The surface that the antibody covered on TsaE, a tRNA threonylcarbamoyladenosine biosynthesis protein from a Chloroflexota bacterium, combined acidic helical segments with hydrophobic side chains from neighboring loops and strands. All structures were computer models, and the binding effects were predicted from them rather than measured.

The target sequence was: MGTVHLEITTHSPEQTQEVGSSLGKLARIGDSIFLIGNLGAGKTCFTQGFAWGTGFDGYASSPSFVLVKEYDGRLKVYHIDFYRLDNIEEISELGIDDMMEEGVCVIEWADKAFDSLPQEHLLISFEHLAENERCLRFEPNGNRYQYITDKMREKWNSQ

The starting antibody Fv, with heavy-chain and light-chain variable domains, was: VH: QVQLVESGPALVKPTQTLTLTCSFSGFSGLFRYVSVSWIRQPPGKALEWLALIRFRDKKSYSSSLKTRLTISKDTSKSQVVLTMTNMDPVDTATYYCARNKHKPKYRASFFGLWGRGTLVTVSS VL: QPVLTQPPSASGTPGQRVTISCSGSSSDLGRYGVSWYQQVPGTAPKLLIYGNNQRPSGVPDRFSGSKSATSASLAISGLQSEDEADYYCAARGSNRERIYVFGGGTKLTVL

Structure prediction before any mutation:
Amino acid sequence: MGTVHLEITTHSPEQTQEVGSSLGKLARIGDSIFLIGNLGAGKTCFTQGFAWGTGFDGYASSPSFVLVKEYDGRLKVYHIDFYRLDNIEEISELGIDDMMEEGVCVIEWADKAFDSLPQEHLLISFEHLAENERCLRFEPNGNRYQYITDKMREKWNSQ
Amino acid sequence: QVQLVESGPALVKPTQTLTLTCSFSGFSGLFRYVSVSWIRQPPGKALEWLALIRFRDKKSYSSSLKTRLTISKDTSKSQVVLTMTNMDPVDTATYYCARNKHKPKYRASFFGLWGRGTLVTVSS
Amino acid sequence: QPVLTQPPSASGTPGQRVTISCSGSSSDLGRYGVSWYQQVPGTAPKLLIYGNNQRPSGVPDRFSGSKSATSASLAISGLQSEDEADYYCAARGSNRERIYVFGGGTKLTVL
């Protein structure tokens, strides 16, 4: 079994949010979504769409100063950002397994702490192509995430 | 450098209520998300887990002591408080607070940092 | 109710390898990783092993752990006199109530 991936190119912030919303509609309690990529590559924009896709009707923003923000959709969304994390041992304080009992975790800059995060997850890599273009690469790790990626491919494959 | 310090030591009479405070010093993280357990050890005897408080004030208690225990967290003071009612001489023990730490990769939840402990003596 | 059983004592001579067992039901040991603690008399416990076999920074590599469905083991190779202490295993129960349990402890004597 190799890693199956999906690439989606978006041509606006609104389209990046729509991709996020499609994934948020599929989310179930216990899902772990890892977002990696440079600053400005669309991770928080995607997360806003994801939160809306779960039914959250508010505004999402980067939690980088507070580490964790919570959004109330049909399930709890834990929006986590490791960008400013200097001490990786602090991840052990968050109890991410506890968060997964109540909702989903969306983790920006997850590559800073892969060893402290769940082995099964959906990894989404963000690449800045141009001012209004982003490439989102989906890499599922585990059967649940392969299923989600297949559902996303069905919707977005014509892209 | 994070340290946990239990209040006390304490001398308590039978039937009285014990209140213990675990204070964090040197902590710079998000205390709201920190999980803390209380654990006791009667002299010469084994460790006994008592209670846990975790994020969103979720709580767990030892089944045998559940009706006597209350745990709470004061994030503004970086403190966790244990209350134990109807104390008896058999409750004489060293009481520890400890941080629960989590490593999801290894499906591990463990007591990563311990206070020095505080002696609680229950006698008439 | 979760129960973890340890032998009450163990012994060895300097340089030997000693193992300490921790037995429980598969539900008590099966879902979450076992941790091990060293307690020198008069001091607080210290973490030696988490997640069945992971050593935190600062713990010598002569301490190692393993687990099967109903048993976990702590091994100490190259036994030293400062290893004389009490050793406890701990586990989280598999239910949603987050109940933790310690084994009864093993007093290790270095002869």

Residues are numbered sequentially along each chain, not by an antibody convention. Each variant was compared with its parent, the best design up to that point.

## Variant 1: heavy-chain H102T

In CDR-H3, His102 packed against target Gly95 and made a main-chain hydrogen bond with target Ser92. H102T lowered the predicted affinity, and the parent was kept. The variant could not be placed confidently on the target. Threonine retains the main-chain groups, so the cause may have been lost ring packing or the effect of β-branching on the loop.

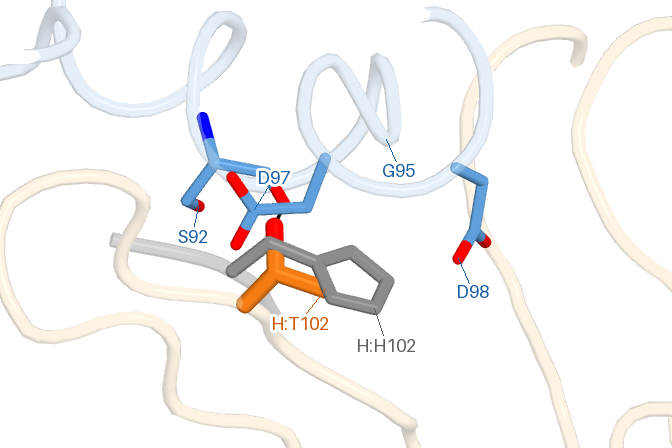
Heavy-chain H102T near target Ser92, Gly95, Asp97 and Asp98, with the old side chain gray, the new one orange and target residues blue. Each close-up shows one of several predicted models, with close polar atoms joined by dashes; only those that persist from model to model count as bonds in the text.

## Variant 2: heavy-chain F55G

Phe55, in CDR-H2, rested against target Tyr78, Asp98 and Met99. With F55G, predicted binding came out weaker than for the parent. No reliable binding arrangement emerged. Glycine removes the whole side chain and loosens the backbone, which probably left the target's tyrosine and methionine without a packing partner.

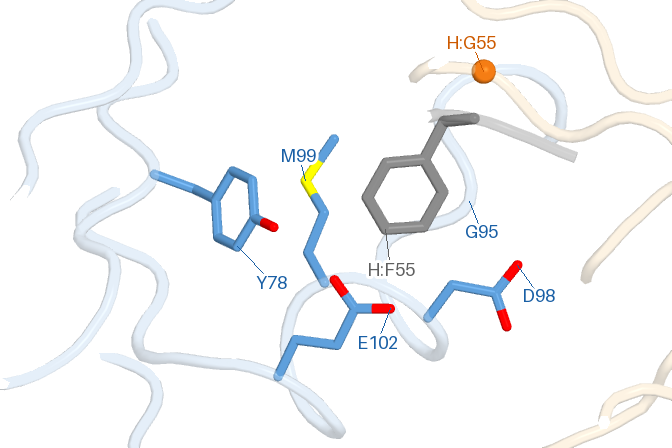
Heavy-chain F55G with target Tyr78, Gly95, Asp98, Met99 and Glu102.

## Variant 3: heavy-chain S28N

Ser28, in CDR-H1, had no consistent contact with the target. Predicted binding went down with S28N. The position of the antibody became uncertain, and the contacts offered no explanation.

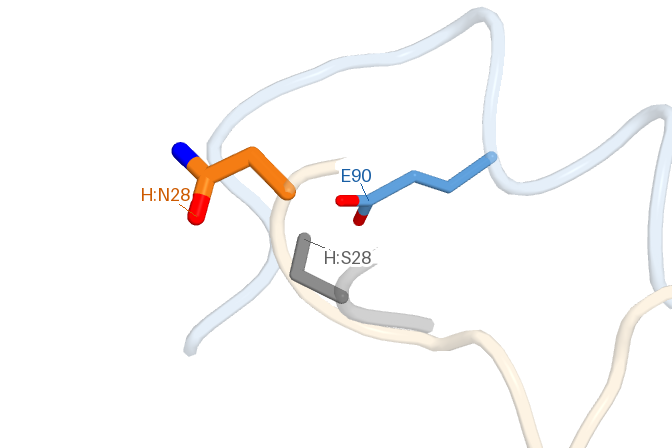
Heavy-chain S28N with target Glu90.

## Variant 4: heavy-chain L30D

Leu30, also in CDR-H1, lay against target Leu67. In the L30D variant, the modelled interaction was weakened. This complex also lacked a dependable orientation. A carboxylate is costly to bury beside leucine, and the acidic surroundings probably added repulsion.

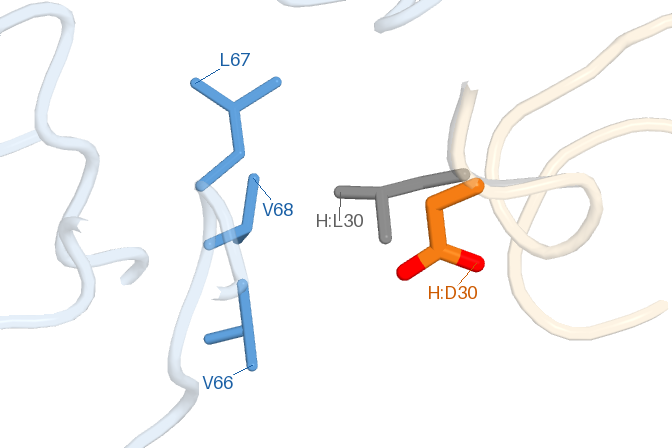
Heavy-chain L30D, superimposed on the parent's pose, with target Val66, Leu67 and Val68.

## Variant 5: heavy-chain R99S

Arg99, at the base of CDR-H3, packed against target Glu93 and formed a salt bridge with it. Carrying R99S, the antibody was predicted to be a far stronger binder, and it became the new parent.

Ser99 hydrogen-bonded to the same glutamate. Further hydrogen bonds appeared from heavy-chain Ser28 to target Glu90, from heavy-chain Tyr106 to target Asp115, and between the main chains of heavy-chain Tyr33 and target Gly95. The bulky arginine may have kept the loops from settling onto the target, so that giving up its salt bridge improved the fit as a whole.

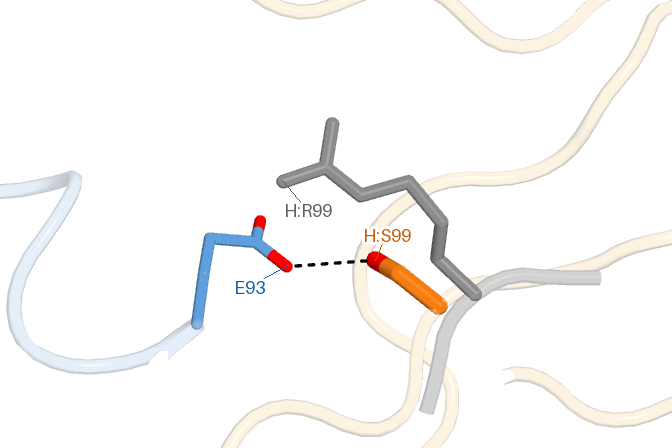
Heavy-chain R99S with target Glu93.

## Variant 6: heavy-chain P104F

Pro104, in CDR-H3, touched target Ser116, Leu117 and Pro118. P104F raised the predicted affinity and was carried forward with R99S.

Phe104 kept those contacts and extended to target Ile96, Asp97 and Met100. Both it and heavy-chain Lys105 gained main-chain hydrogen bonds with target Asp115, although heavy-chain His102 lost a hydrogen bond to target Asp97. The ring probably filled a largely hydrophobic recess beyond proline's reach. Replacing proline also supplied a backbone NH and may have freed the loop to adjust.

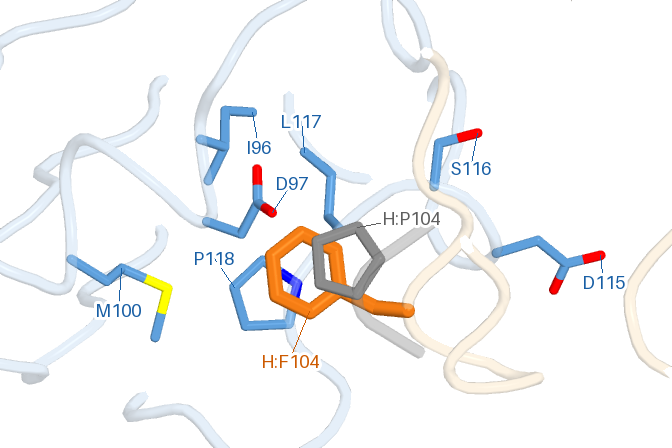
Heavy-chain P104F with target Ile96, Asp97, Met100 and Asp115 through Pro118.

## Variant 7: heavy-chain L113F

Leu113, at the end of CDR-H3, packed against target Glu93. With L113F, computed binding came out about equal to the parent's, and leucine was retained. The ring met the same glutamate, while heavy-chain Leu30 lost contact with target Leu94. The extra bulk apparently found no new surface to cover.

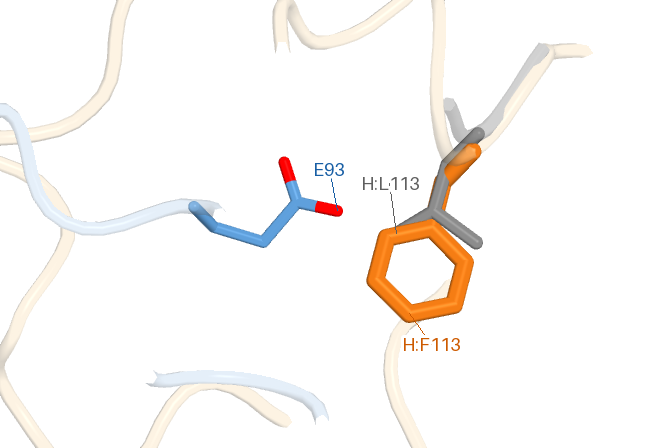
Heavy-chain L113F with target Glu93.

## Variant 8: heavy-chain L30F

In this parent, Leu30 touched target Leu94 as well as Leu67. Predicted binding stayed put with L30F, which was not adopted. Phenylalanine preserved both contacts and also reached target Glu90. Unlike aspartate, it suited the leucines, but packing against a glutamate seemed to add little.

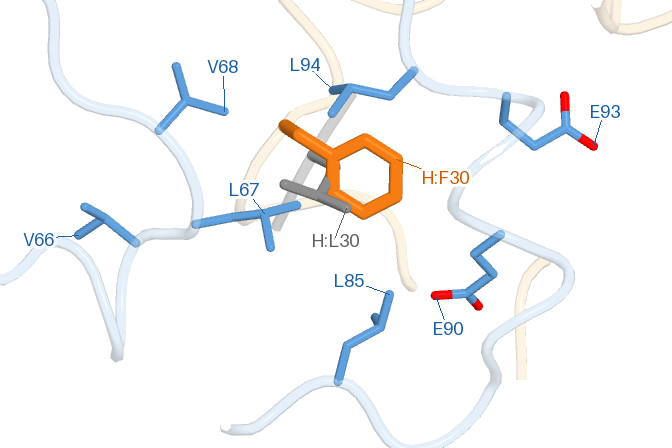
Heavy-chain L30F with nearby target residues, including Leu67, Glu90 and Leu94.

## Variant 9: heavy-chain F27K

Phe27, in CDR-H1, lay against target Glu90 and Glu93. In the F27K variant, the predicted interaction was weakened. Lysine only grazed target Arg84 and Asp86, and heavy-chain Leu30 lost its contact with target Leu67. Despite the nearby glutamates, no salt bridge formed. The ring had probably supplied packing and supported the loop in a way that a flexible, charged chain could not.

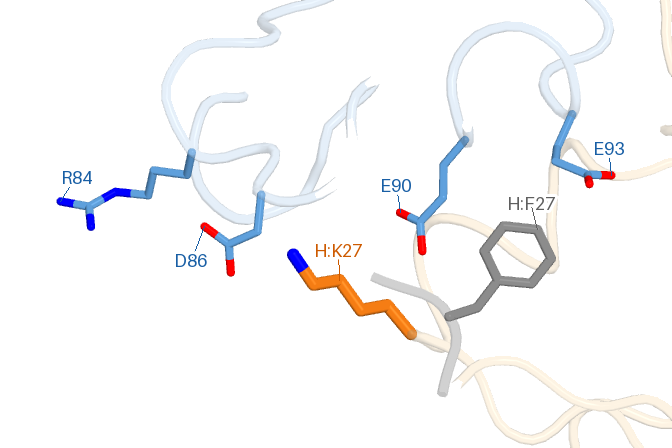
Heavy-chain F27K with target Arg84, Asp86, Glu90 and Glu93.

## Variant 10: heavy-chain F104M

Phe104 occupied the recess lined by target Ile96, Asp97, Met100 and Ser116 through Pro118. Carrying F104M, the antibody was expected to bind more weakly than the parent. Methionine kept the main-chain hydrogen bond with target Asp115 and most of the packing, but no longer reached target Met100. This suggested that the broad, rigid ring itself contributed, beyond any benefit of removing proline.

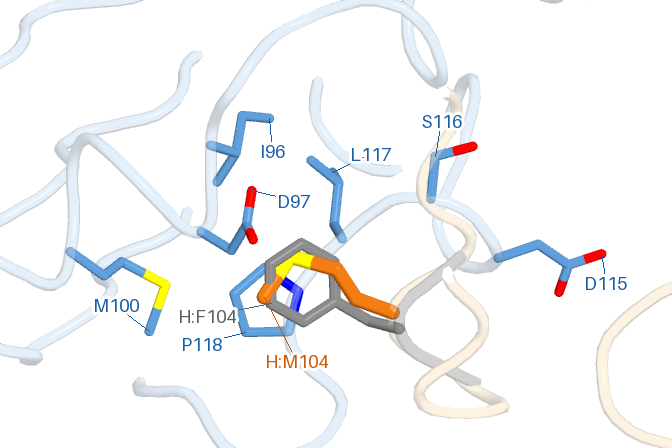
Heavy-chain F104M with target Ile96, Asp97, Met100 and Asp115 through Pro118.

## Variant 11: heavy-chain L30I

Leu30 still packed against target Leu67 and Leu94. L30I left the predicted affinity essentially unchanged, and the parent stood. Isoleucine touched the same residues, suggesting that this patch was insensitive to where the side chain branched.

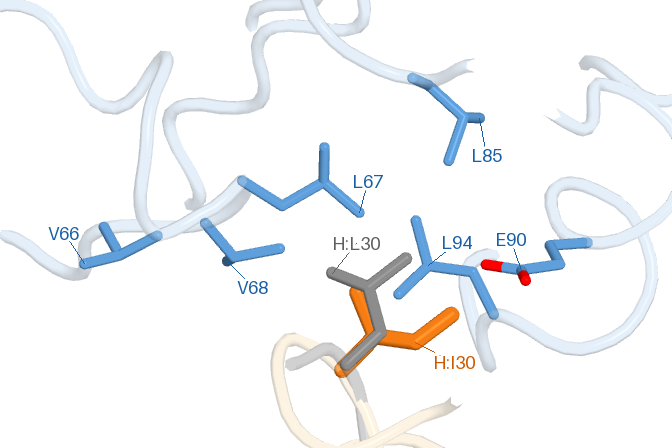
Heavy-chain L30I with nearby target residues, including Leu67 and Leu94.

## Variant 12: heavy-chain L30Y

L30Y placed a hydroxyl-bearing ring where leucine had met target Leu67 and Leu94. Modelled binding came out about equal to the parent's, so leucine stayed. Tyr30 held both contacts and added packing and a hydrogen bond with target Glu90, while heavy-chain Phe27 lost contact with target Glu93. The gain may have been offset by that loss, or the new bond may simply have replaced one to water.

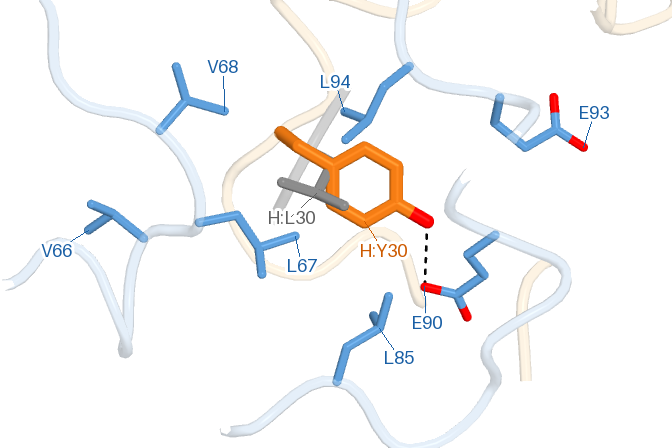
Heavy-chain L30Y with nearby target residues, including Leu67, Glu90, Glu93 and Leu94.

## Variant 13: heavy-chain S28A

In this parent, Ser28 was once more without a persistent target contact. Predicted binding held steady with S28A, and serine was kept. Alanine made no lasting contact either, although heavy-chain Phe27 now touched target Leu94. The hydroxyl thus seemed dispensable. The earlier result with asparagine might reflect a preference for small residues, though it came from a different parent.

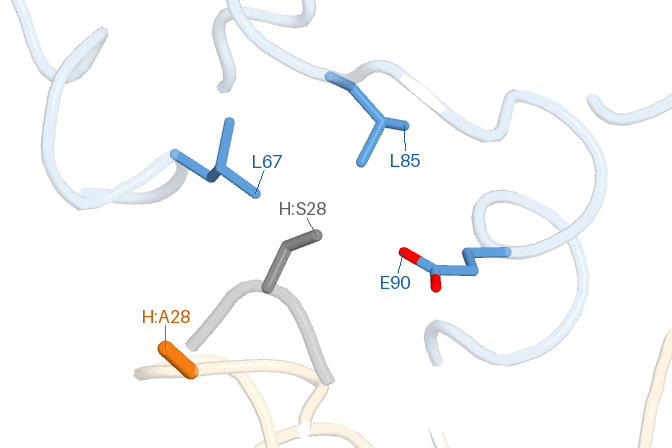
Heavy-chain S28A with target Leu67, Leu85 and Glu90.

## Variant 14: heavy-chain V34M

Val34, in CDR-H1, packed against target Glu93. In the V34M variant, the predicted interaction was strengthened, and the replacement joined R99S+P104F in the parent.

Methionine touched the same glutamate, and the differences lay in its neighbors. Heavy-chain Phe27 exchanged target Glu93 for Val66, heavy-chain Leu30 gained target Glu93, and heavy-chain Tyr33 gained target Leu94. The longer, unbranched side chain probably acted indirectly, seating CDR-H1 better on the hydrophobic patch.

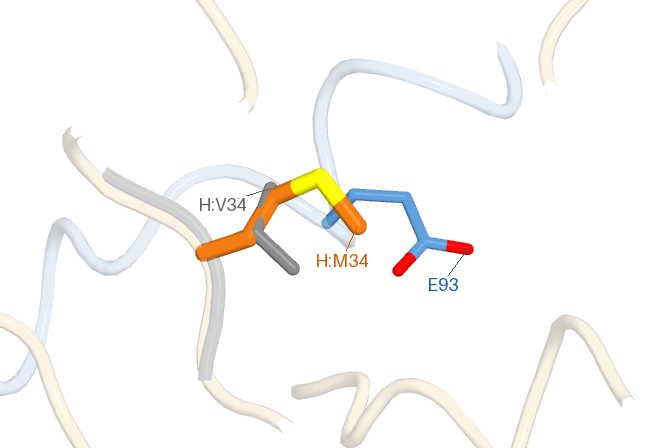
Heavy-chain V34M with target Glu93.

## Variant 15: heavy-chain R54K

Arg54, in CDR-H2, packed against target Asp98 and formed salt bridges with it and target Glu101. Carrying R54K, the antibody was predicted to bind much like the parent, which was retained. Lysine preserved the Asp98 interactions, but both it and heavy-chain Lys58 lacked the bridges to Glu101. Pairing with Asp98 was apparently sufficient here.

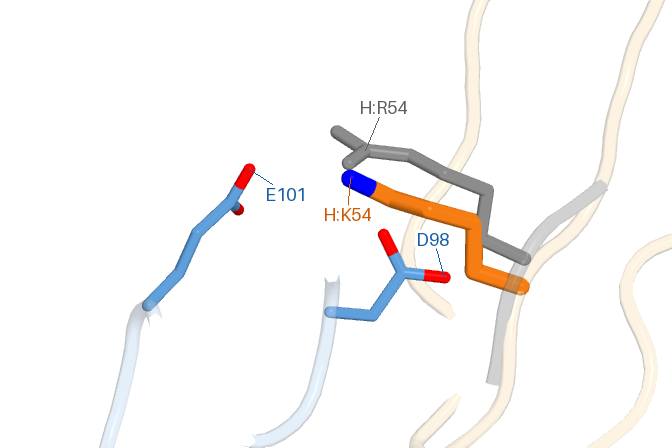
Heavy-chain R54K with target Asp98 and Glu101.

## Variant 16: light-chain R98H

Arg98, in CDR-L3, formed salt bridges with target Asp97, Asp98 and Glu101. R98H kept the predicted affinity about the same and was not taken up. The shorter, mostly neutral histidine only brushed Asp98 and Glu101. The arginine's bridges may have contributed little overall, because pairing charges also costs them their interactions with water.

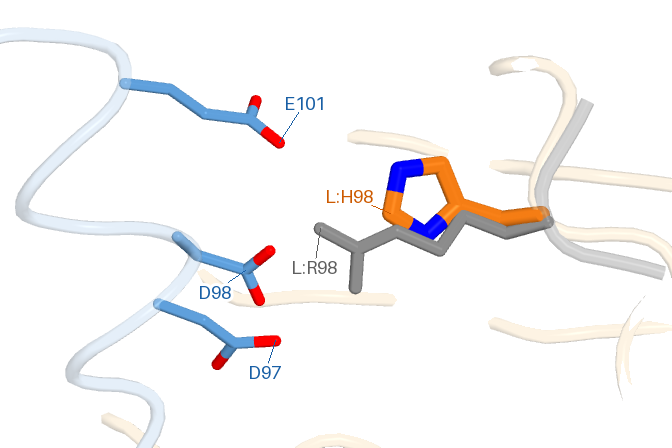
Light-chain R98H with target Asp97, Asp98 and Glu101.

## Variant 17: heavy-chain K101D

Lys101, in CDR-H3, formed salt bridges with target Glu89 and Glu93 and hydrogen bonds with Ser92 and the Glu89 backbone, while packing against Ser92 and Glu93. With K101D, computed binding came out weaker than for the parent.

Aspartate kept the packing and the Ser92 hydrogen bond, but lost the salt bridges and the backbone bond, and placed a negative charge beside Glu93. Heavy-chain Ser99 also lost its hydrogen bond to that glutamate. The charge reversal probably turned attraction into repulsion.

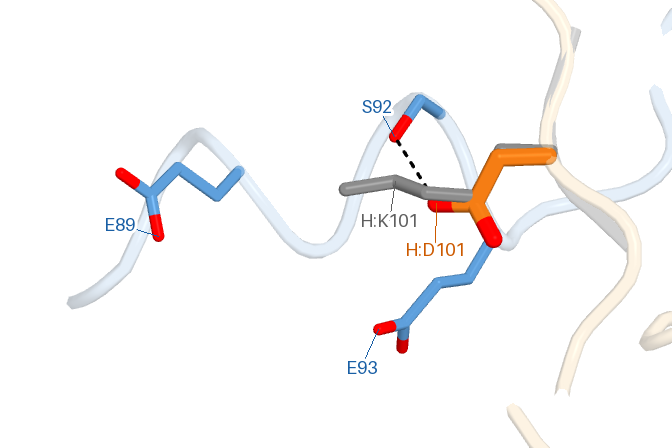
Heavy-chain K101D with target Glu89, Ser92 and Glu93.

## The resulting design

The best design carried heavy-chain V34M+R99S+P104F. It had a confidently modelled interface and was predicted to bind far more strongly than the starting antibody.

Its sequence was: VH: QVQLVESGPALVKPTQTLTLTCSFSGFSGLFRYMSVSWIRQPPGKALEWLALIRFRDKKSYSSSLKTRLTISKDTSKSQVVLTMTNMDPVDTATYYCASNKHKFKYRASFFGLWGRGTLVTVSS VL: QPVLTQPPSASGTPGQRVTISCSGSSSDLGRYGVSWYQQVPGTAPKLLIYGNNQRPSGVPDRFSGSKSATSASLAISGLQSEDEADYYCAARGSNRERIYVFGGGTKLTVL

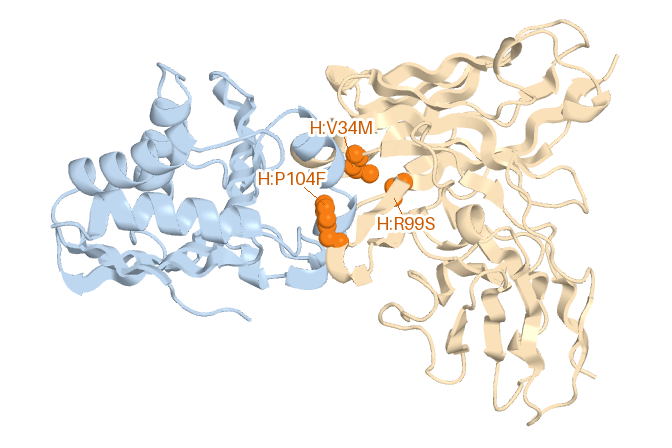
The final complex, with the target pale blue, the antibody pale orange and side chains differing from the start as orange spheres.

The predictions favored a binder that covered the hydrophobic sites within this acidic surface. Phenylalanine served best among the residues tried at heavy-chain 104, beside target Ile96, Met100 and Pro118, and at heavy-chain 55, against target Tyr78 and Met99. The patch around target Val66, Leu67 and Leu94 suited heavy-chain Phe27 and a large nonpolar or aromatic residue at heavy-chain 30, with methionine preferred to valine at heavy-chain 34. Heavy-chain Tyr33 also made extensive contacts, but was never varied.

Around target Glu89, Ser92 and Glu93, the models favored a small hydrogen-bonding residue at heavy-chain 99, lysine at 101 and histidine at 102. Positive charge was not uniformly useful: salt bridges from heavy-chain 54 to target Glu101, and those from light-chain 98, could be given up at little predicted cost. The heavy-chain choices to avoid, according to the predictions, were acidic residues at 30 or 101, arginine at 99, lysine at 27, asparagine at 28, and loss of the rings at 55, 102 or 104.